Engineer: How does a nanobody grip a site where small hydrophobic side chains and exposed backbone groups are spread over a helix, a strand and loops? The target is a bacterial polymerase beta nucleotidyltransferase domain-containing protein.

Target sequence: MLDLEPEHLEVIQRLLAVRLPAREVRAFGSRVRGRAKPTADLDLAVMGAEPIPDLVQAELRADFEESDLPFRVDLLAWQDAPAGLREIIAREGVAVQTDPAR

Starting nanobody: QVQLVESGGGLVQAGGSLRLSCAASGFTFGIQWMAWYRQAPGKEREWVAAINAFSGATRYADSVKGRFTISRDNAKNTVYLQMNSLKPEDTAVYYCNVQVVTVDTGEQEYWGQGTQVTVSA

Here is the predicted structure of the unmutated complex.
């Protein structure tokens, strides 16, 4: 369960599908744990060992900033996270975008 | 709840072509991927192709690249699989699959009943 309006999830999914099609993306943090304020940041992890190309990351951050979302979207490459956070995201992360070939 | 109905299967000679359709019905938000899988007798179900519901981006299994084309009708939640240069090894039940992600249910998958494709030598 994600603590998000359905309309906001759709914006996020659409922007991710343009820039990072087929990469698994999970939400984590307060919006997964159930105590998020409406304006709380959305924390997203791009799963897997492959880095996010710098240009793609920059374009996606700009897309989120230019959107009508009433909160910031923080994007993290899972492989860059500390080991403890990687384990938490793998255990408790909630899918936002899936890998079609899984 | 999404219902998926495949059609277009049948018997075809090697080298022939077939077009599969999958109509999604019922009210659903959050469709991310529409996909085809197949299962030959005695084998595990395998992924064949997928199309992203938002962007239209396509992905293919190596075994079908260049021969199969997935496409969709954006207005109707209908996905197609054009299968060309068919081989006996393509003989299988072909299943439509839809992957959905929503705020309430998270990740869900839906499967059609399957349609038989038989490719004779």
């Amino acid at each position: 369960m994600l603590d998000l309006e359905p309309e906001h999830l759709e914006v996020i999914q659409r922007l991710l599908a343009v820039r990072l099609p087929a990469r698994e993306v999970r939400a984590f943090g307060s919006r997964v744990r159930g105590r998020a304020k409406p304006t709380a940041d959305l924390d997203l992890a791009v799963m897997g060992a492959e880095p996010i190309p710098d240009l793609v990351q920059a374009e996606l951050r700009a897309d989120f900033e230019e959107s009508d979302l009433p909160f910031r979207v923080d994007l993290l490459a899972w492989q860059d996270a500390p080991a403890g956070l990687r384990e938490i995201i793998a255990r408790e992360g909630v899918a936002v975008q899936t890998d079609p070939a899984r | 709840q999404v219902q998926l109905v495949e059609s277009g299967g049948g018997l075809v000679q090697a080298g022939g072509s077939l077009r599969l359709s999958c109509a999604a019905s019922g009210f659903t938000f959050g469709i991310q991927w529409m996909a085809w899988y197949r299962q030959a007798p005695g084998k595990e179900r395998e992924w064949v192709a997928a199309i992203n519901a938002f962007s239209g981006a396509t992905r293919y299994a190596d075994s079908v690249k260049g021969r199969f084309t997935i496409s969709r009708d954006n207005a109707k939640n209908t996905v197609y699989l054009q299968m060309n240069s068919l081989k006996p090894e393509d003989t299988a039940v072909y299943y439509c699959n839809v992957q959905v992600v929503t705020v309430d249910t998270g990740e869900q998958e839906y499967w059609g009943q399957g349609t038989q494709v038989t490719v004779s030598a």

Analyst: All structures and binding changes here are computer predictions, with no laboratory measurement behind them. Numbering runs sequentially along each chain, without an antibody scheme. Each trial mutates the baseline, the best binder so far.

Engineer: In CDR3, binder V101 rests against target V96, and its backbone hydrogen-bonds to target Q13. What does V101F do?

Analyst: Computed binding goes down sharply. The binder can no longer be placed reliably, which suggests that a ring is too large for this spot.

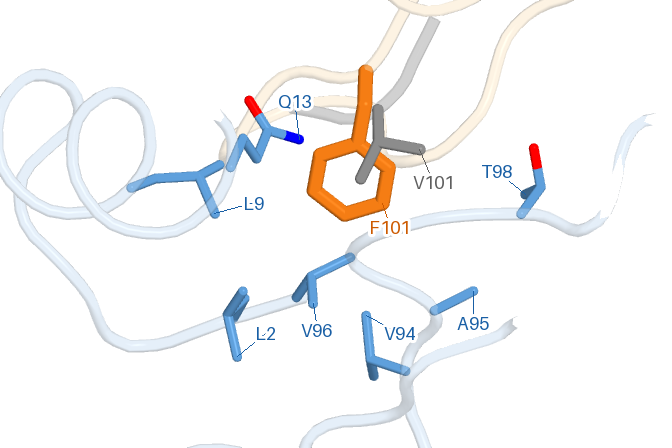
V101F near target Q13 and V96, with the old side chain gray, the new one orange and target residues blue. Throughout, dashed lines are the polar contacts of just the one model drawn; the text counts only contacts that most of the models share.

Engineer: What about V101T with F54L? Binder F54, in CDR2, lies on the target helix at Q13, R14 and A17.

Analyst: The pair ranks lower. Both residues keep their partners, so the contacts don't explain the drop, and neither mutation can be singled out.

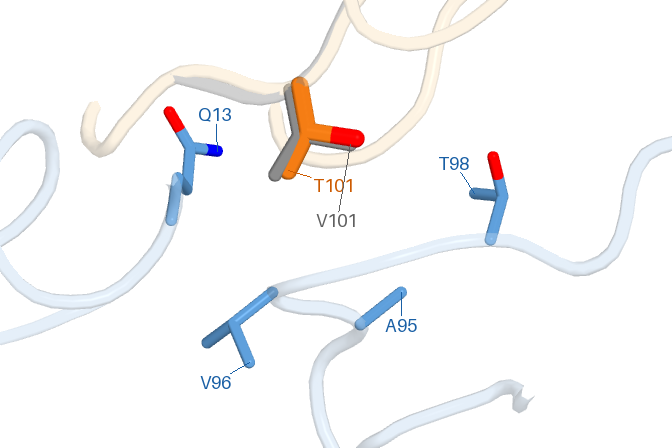
V101T beside target Q13, A95, V96 and T98.

Engineer: Binder N52 only grazes target A17, as binder D104 does target M1. How do N52V and D104Q fare?

Analyst: The predicted effect is negative. V52 meets target A22, while Q104 has no stable partner. Contacts appear elsewhere, but binder Q32 loses hydrogen bonds to target V96 and T98, and binder V103 loses its backbone bond to target L2. Those losses may outweigh the gains.

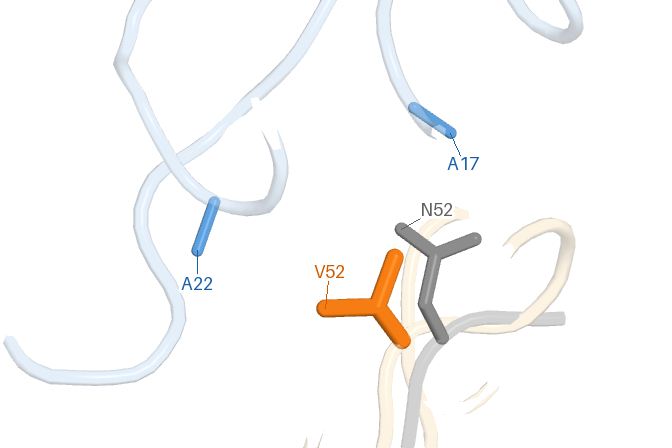
N52V with target A17 and A22.

Engineer: And N52D alone, putting a charge by target A17?

Analyst: It is predicted to destabilize the complex greatly. D52 still grazes A17, but binder S55 loses its hydrogen bond to that residue's backbone. The charge may be unwelcome near a backbone carbonyl.

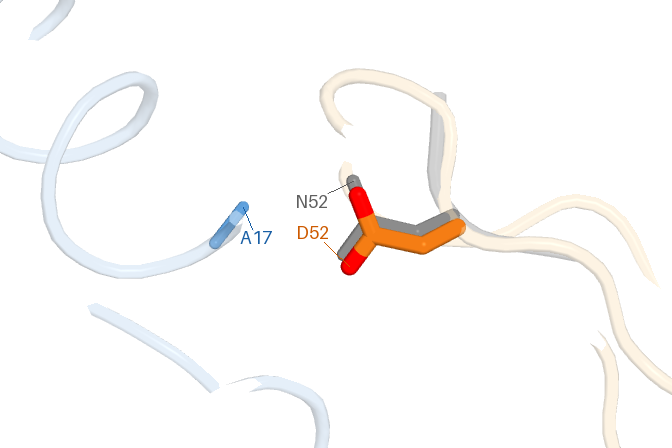
N52D next to target A17.

Engineer: In CDR3, binder E107 leans on target T98. What happens with E107S?

Analyst: Computed binding goes up, and this becomes the baseline. Serine only brushes target A95 and T98, so added contact is not the explanation. Perhaps removing a partly buried charge lowers the cost of shedding water.

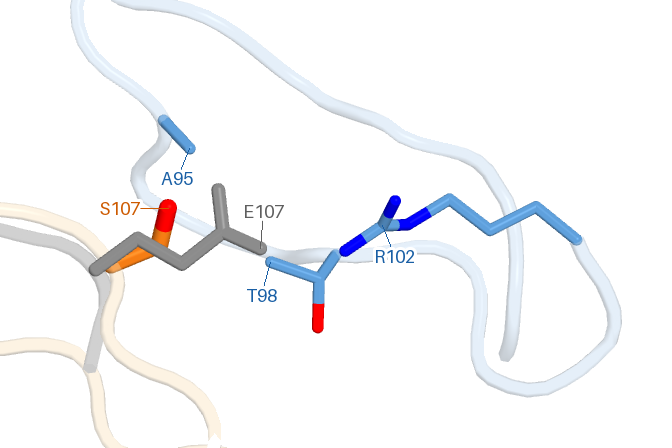
E107S with target A95, T98 and R102.

Engineer: Binder A57, in CDR2, sits against target P21. Does A57S matter?

Analyst: It ranks about level, so alanine stays. Serine makes only faint contact with P21, suggesting that this packing contributes little.

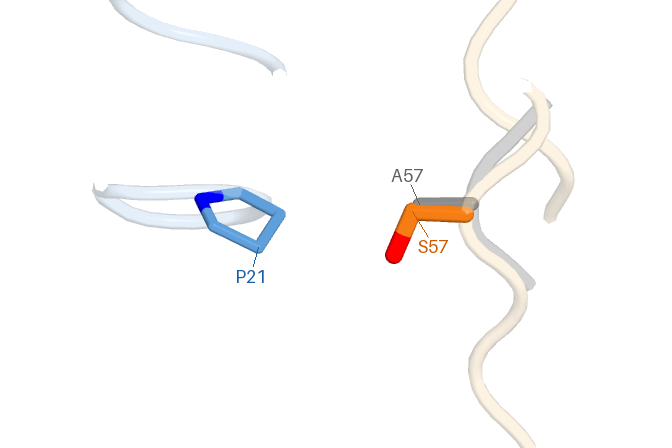
A57S beside target P21.

Engineer: Take F29S with F54Y. Binder F29, in CDR1, has no lasting target contact, and F54 now lies on target Q13 and R14.

Analyst: The predicted effect is positive, and both join E107S in the baseline. Y54 keeps the packing and adds a hydrogen bond to Q13, S29 stays unengaged, and binder V101 gains contact with target A95. The new bond could help, as could removing an idle hydrophobic ring, but this trial cannot separate them.

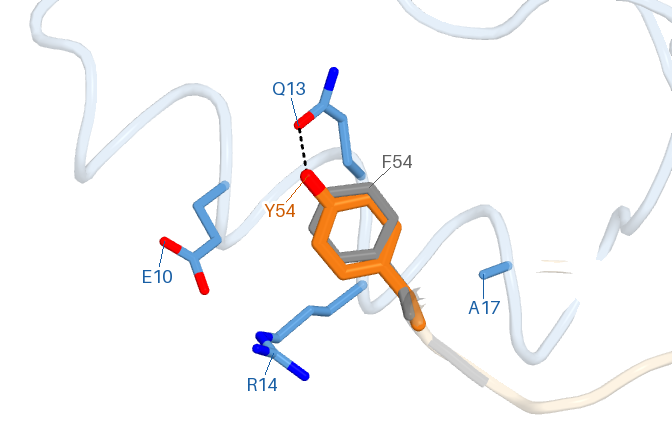
F54Y against target E10, Q13, R14 and A17.

Engineer: Binder R59, in CDR2, contacts target A22, and D104 still skims target M1. What of R59W plus D104V?

Analyst: That design is much less likely to bind, by the model. W59 covers target P21 and A22, V104 skims M1, and binder V101 loses target A95. The bulky ring might shift the binder, though either lost charge could also matter.

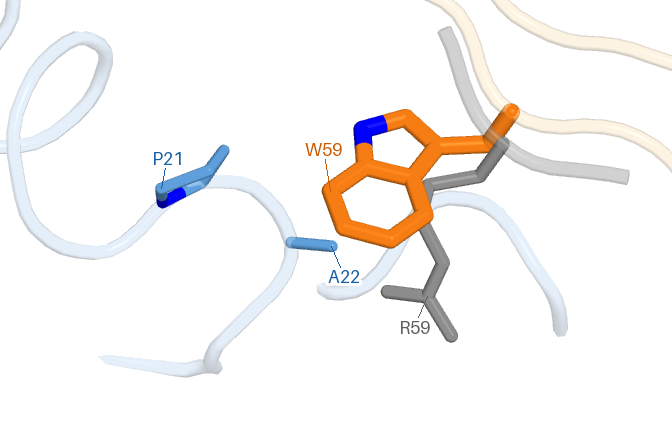
R59W with target P21 and A22.

Engineer: Binder V101 now touches target A95 as well as V96 and Q13. How does V101Y do?

Analyst: It ranks far lower, and no dependable binding arrangement emerges. As with phenylalanine, crowding is the likely cause.

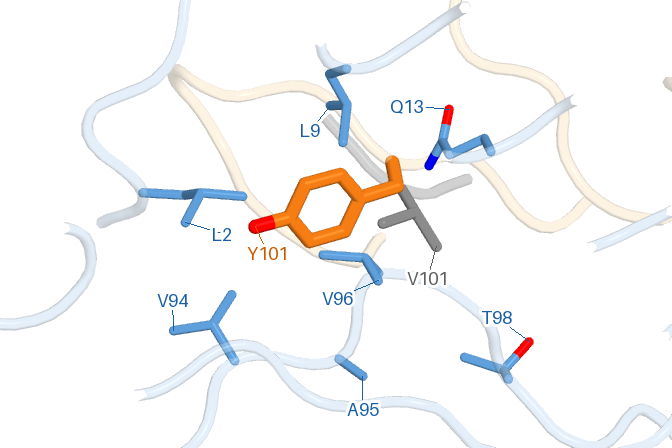
V101Y among target L9, Q13, A95 and V96.

Engineer: In CDR1, binder Q32 hydrogen-bonds to the backbone of target V96 and T98 and to the T98 side chain, while lying against Q97. What follows from Q32Y?

Analyst: Computed binding falls steeply. Tyrosine contacts target Q13 and Q97 and bonds to Q97, but the original hydrogen bonds vanish, and binder V101 loses its Q13 bond and A95 contact. Glutamine's amide both donates and accepts hydrogen bonds, probably in a geometry that tyrosine cannot copy.

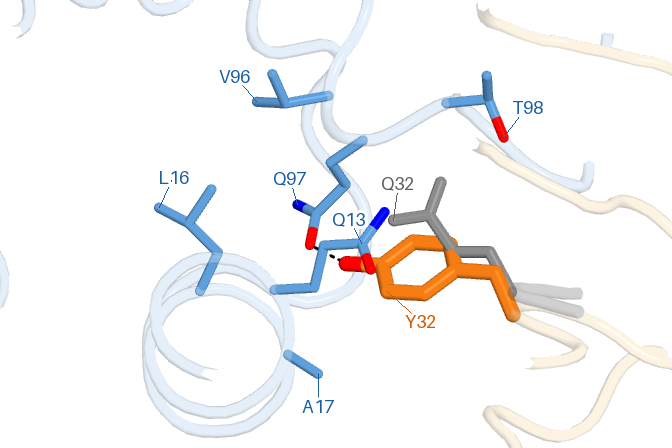
Q32Y with target Q13, V96, Q97 and T98.

Engineer: Binder Q99, in CDR3, also hydrogen-bonds to target T98. And Q99K?

Analyst: The predicted effect is roughly neutral, and the baseline keeps glutamine. Lysine lightly touches target T98, D99, P100 and R102 without making that bond, so the bond appears dispensable.

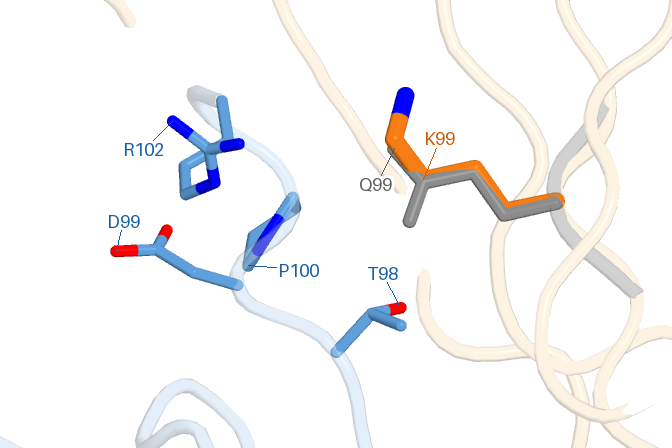
Q99K near target T98, D99, P100 and R102.

Engineer: In CDR1, binder W33 contacts target A22 and P100 and bonds to the T98 backbone. In CDR2, S55 rests on target A17 and bonds to its backbone. What do W33V and S55M do together?

Analyst: They are predicted to destabilize the complex severely. V33 retains only P100, and M55 moves to target V18. Binder Q32 also loses its bond to the T98 side chain, and V101 its contact with target A95. Neither new side chain can donate a hydrogen bond, which plausibly contributes.

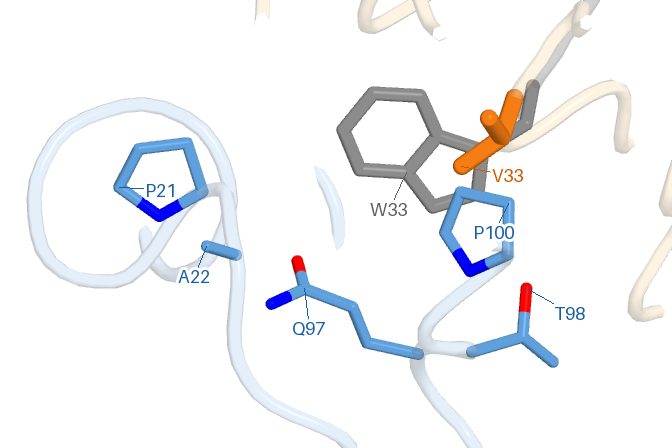
W33V with target A22, T98 and P100.

Engineer: Suppose only S55G is made, removing the hydroxyl that bonds to target A17.

Analyst: Computed binding goes down. Glycine hardly reaches A17, and binder V101 loses target A95. The missing bond is a likely cause, perhaps along with a looser loop.

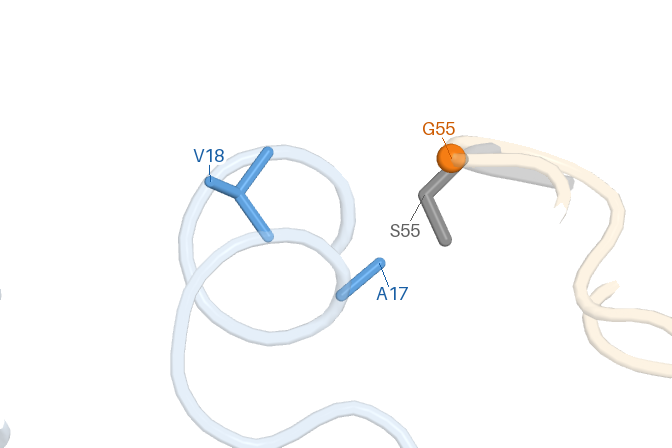
S55G beside target A17 and V18.

Engineer: Binder T102, in CDR3, just brushes target L9. What about T102F?

Analyst: It ranks lower. The ring gains no real packing on L9, while neighbouring V101 loses its bond to target Q13 and its contact with A95. The extra bulk may displace the loop.

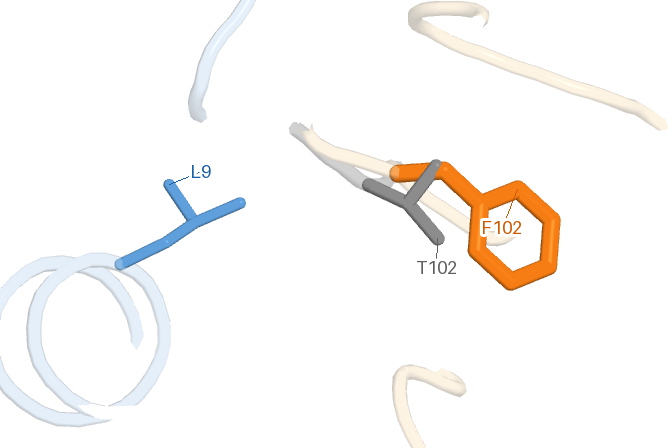
T102F near target L9.

Engineer: How does W33L fare alone, given the tryptophan's contacts with target A22, T98 and P100?

Analyst: The predicted effect is strongly negative. Leucine holds only P100, and binder V101 again loses its Q13 bond and A95 contact on the target. Hydrophobicity alone seems insufficient here.

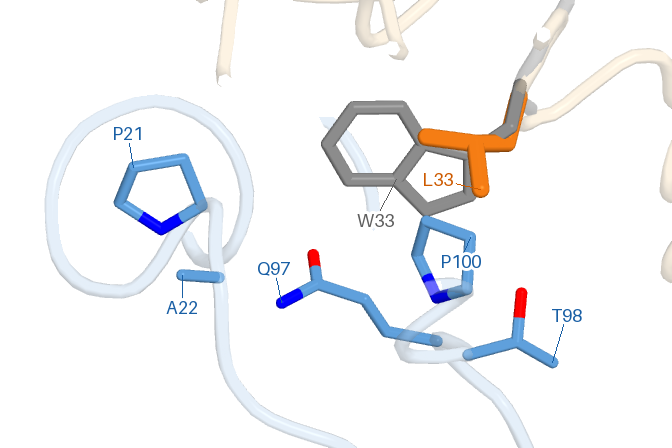
W33L with target A22, T98 and P100.

Engineer: Consider V101K with V103T. Binder V101 sits by target Q13, A95 and V96. Binder V103 pairs backbones with target L2 and nestles against L4, P6 and L9.

Analyst: By the model, this variant is far less likely to bind. Its placement is too uncertain to read contacts. A long, charged side chain probably fits poorly at 101, but the added polarity at 103 may share the blame.

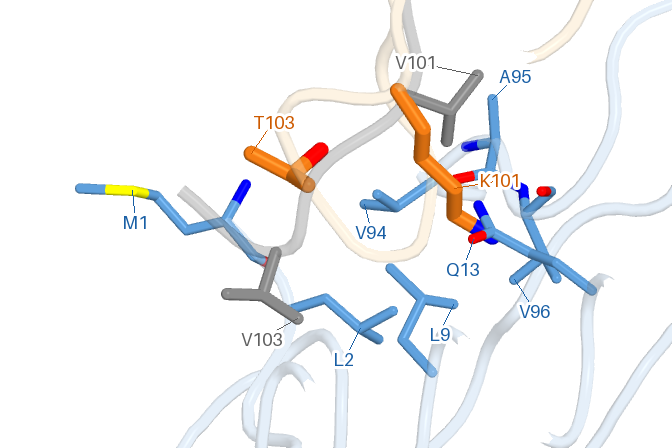
V103T and V101K laid onto the earlier design's pose, near target L2, L9, Q13 and V96.

Engineer: What if S55G and Q99G are combined, removing the side chains that bond to target A17 and T98?

Analyst: Computed binding drops. Neither glycine keeps a stable contact, and binder V101 loses target A95. Binder W33 and Y37 gain hydrogen bonds to target T98 and R102 respectively, and Y54 reaches target A17, apparently without compensating. S55G ranks lower alone too, so Q99G need not be responsible.

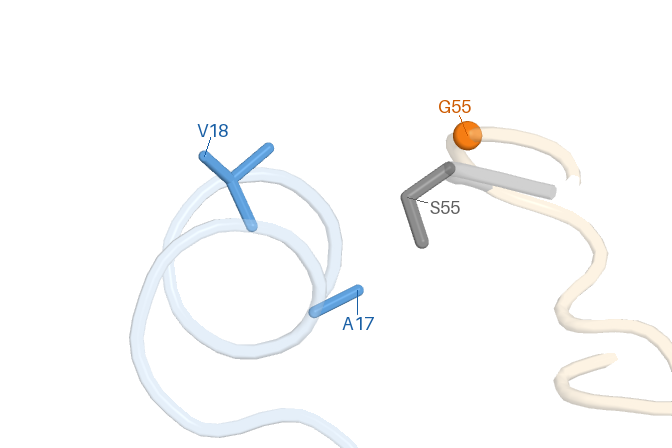
S55G with target A17 and V18.

Engineer: W33Y puts a different aromatic ring by target A22, T98 and P100. What is the result?

Analyst: It ranks much lower. Tyrosine lies along target T98, D99 and P100 but loses A22 and the backbone bond, and binder V101 loses target A95. The site seems to need the indole's breadth, its NH, or both.

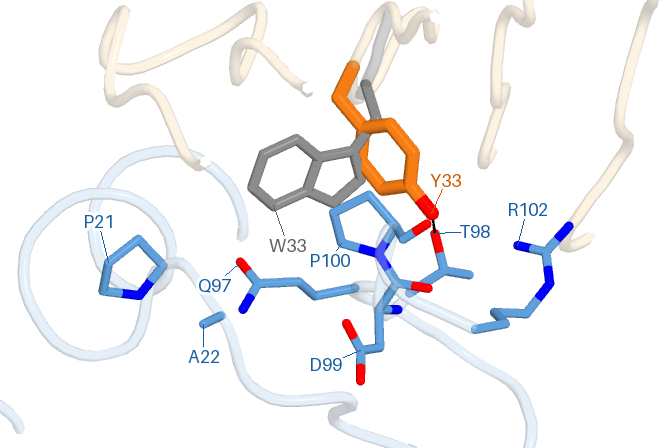
W33Y among target A22, T98, D99 and P100.

Engineer: Binder A53 has no regular target partner, while Y54 lies on target Q13 and R14 and bonds to Q13. What do A53V and Y54F do?

Analyst: Computed binding is about unchanged, so the baseline stands. V53 remains unengaged, F54 contacts target E10, Q13 and R14 without the hydrogen bond, and binder V101 loses target A95. Unless V53 compensates, neither that bond nor the A95 contact looks essential.

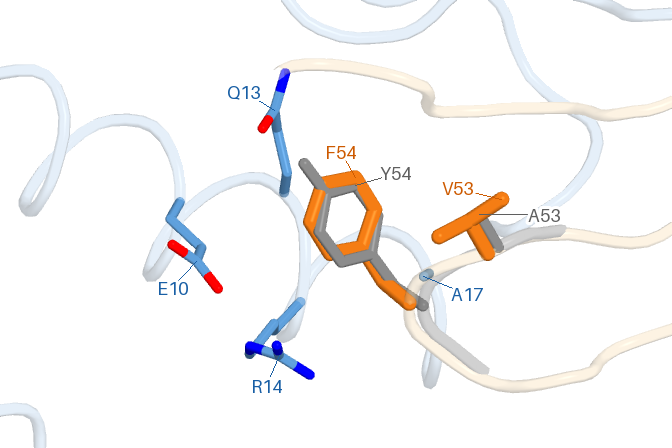
Y54F and A53V near target E10, Q13, R14 and A17.

Engineer: Which design comes out best overall?

Analyst: The one carrying F29S, F54Y and E107S. It ranks far higher than the start, and its interface is predicted with confidence.

Final sequence: QVQLVESGGGLVQAGGSLRLSCAASGFTSGIQWMAWYRQAPGKEREWVAAINAYSGATRYADSVKGRFTISRDNAKNTVYLQMNSLKPEDTAVYYCNVQVVTVDTGSQEYWGQGTQVTVSA

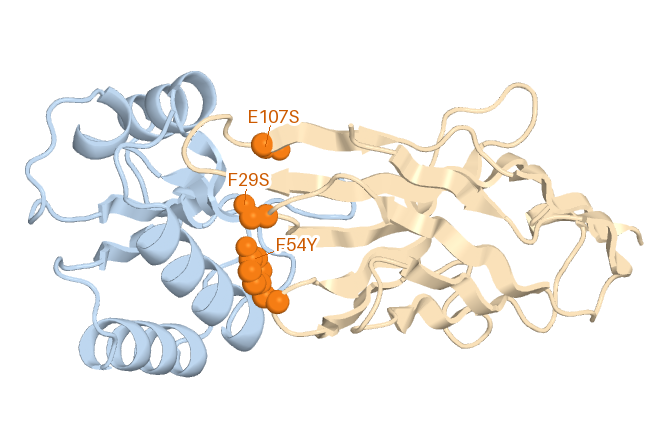
The final complex, with the target pale blue, the binder pale orange and side chains that differ from the start as orange spheres.

Engineer: So what does this target want from a binder?

Analyst: The predictions favor side chains that hydrogen-bond to its exposed backbone: binder Q32 at target V96 and T98, binder W33 at target T98 while spanning A22 and P100, and binder S55 at target A17. They also favor compact valine at binder position 101, against the strand. Binder V103 covers the target's hydrophobic N-terminal patch, though it is never changed alone. An aromatic residue at binder position 54 appears to suit the helix, and serine is preferred to glutamate at 107.

Binder positions 57 and 99 show some tolerance. The predictions argue against rings at 101 or 102, aspartate at 52, glycine at 55, tyrosine at 32, and smaller substitutes for tryptophan at 33.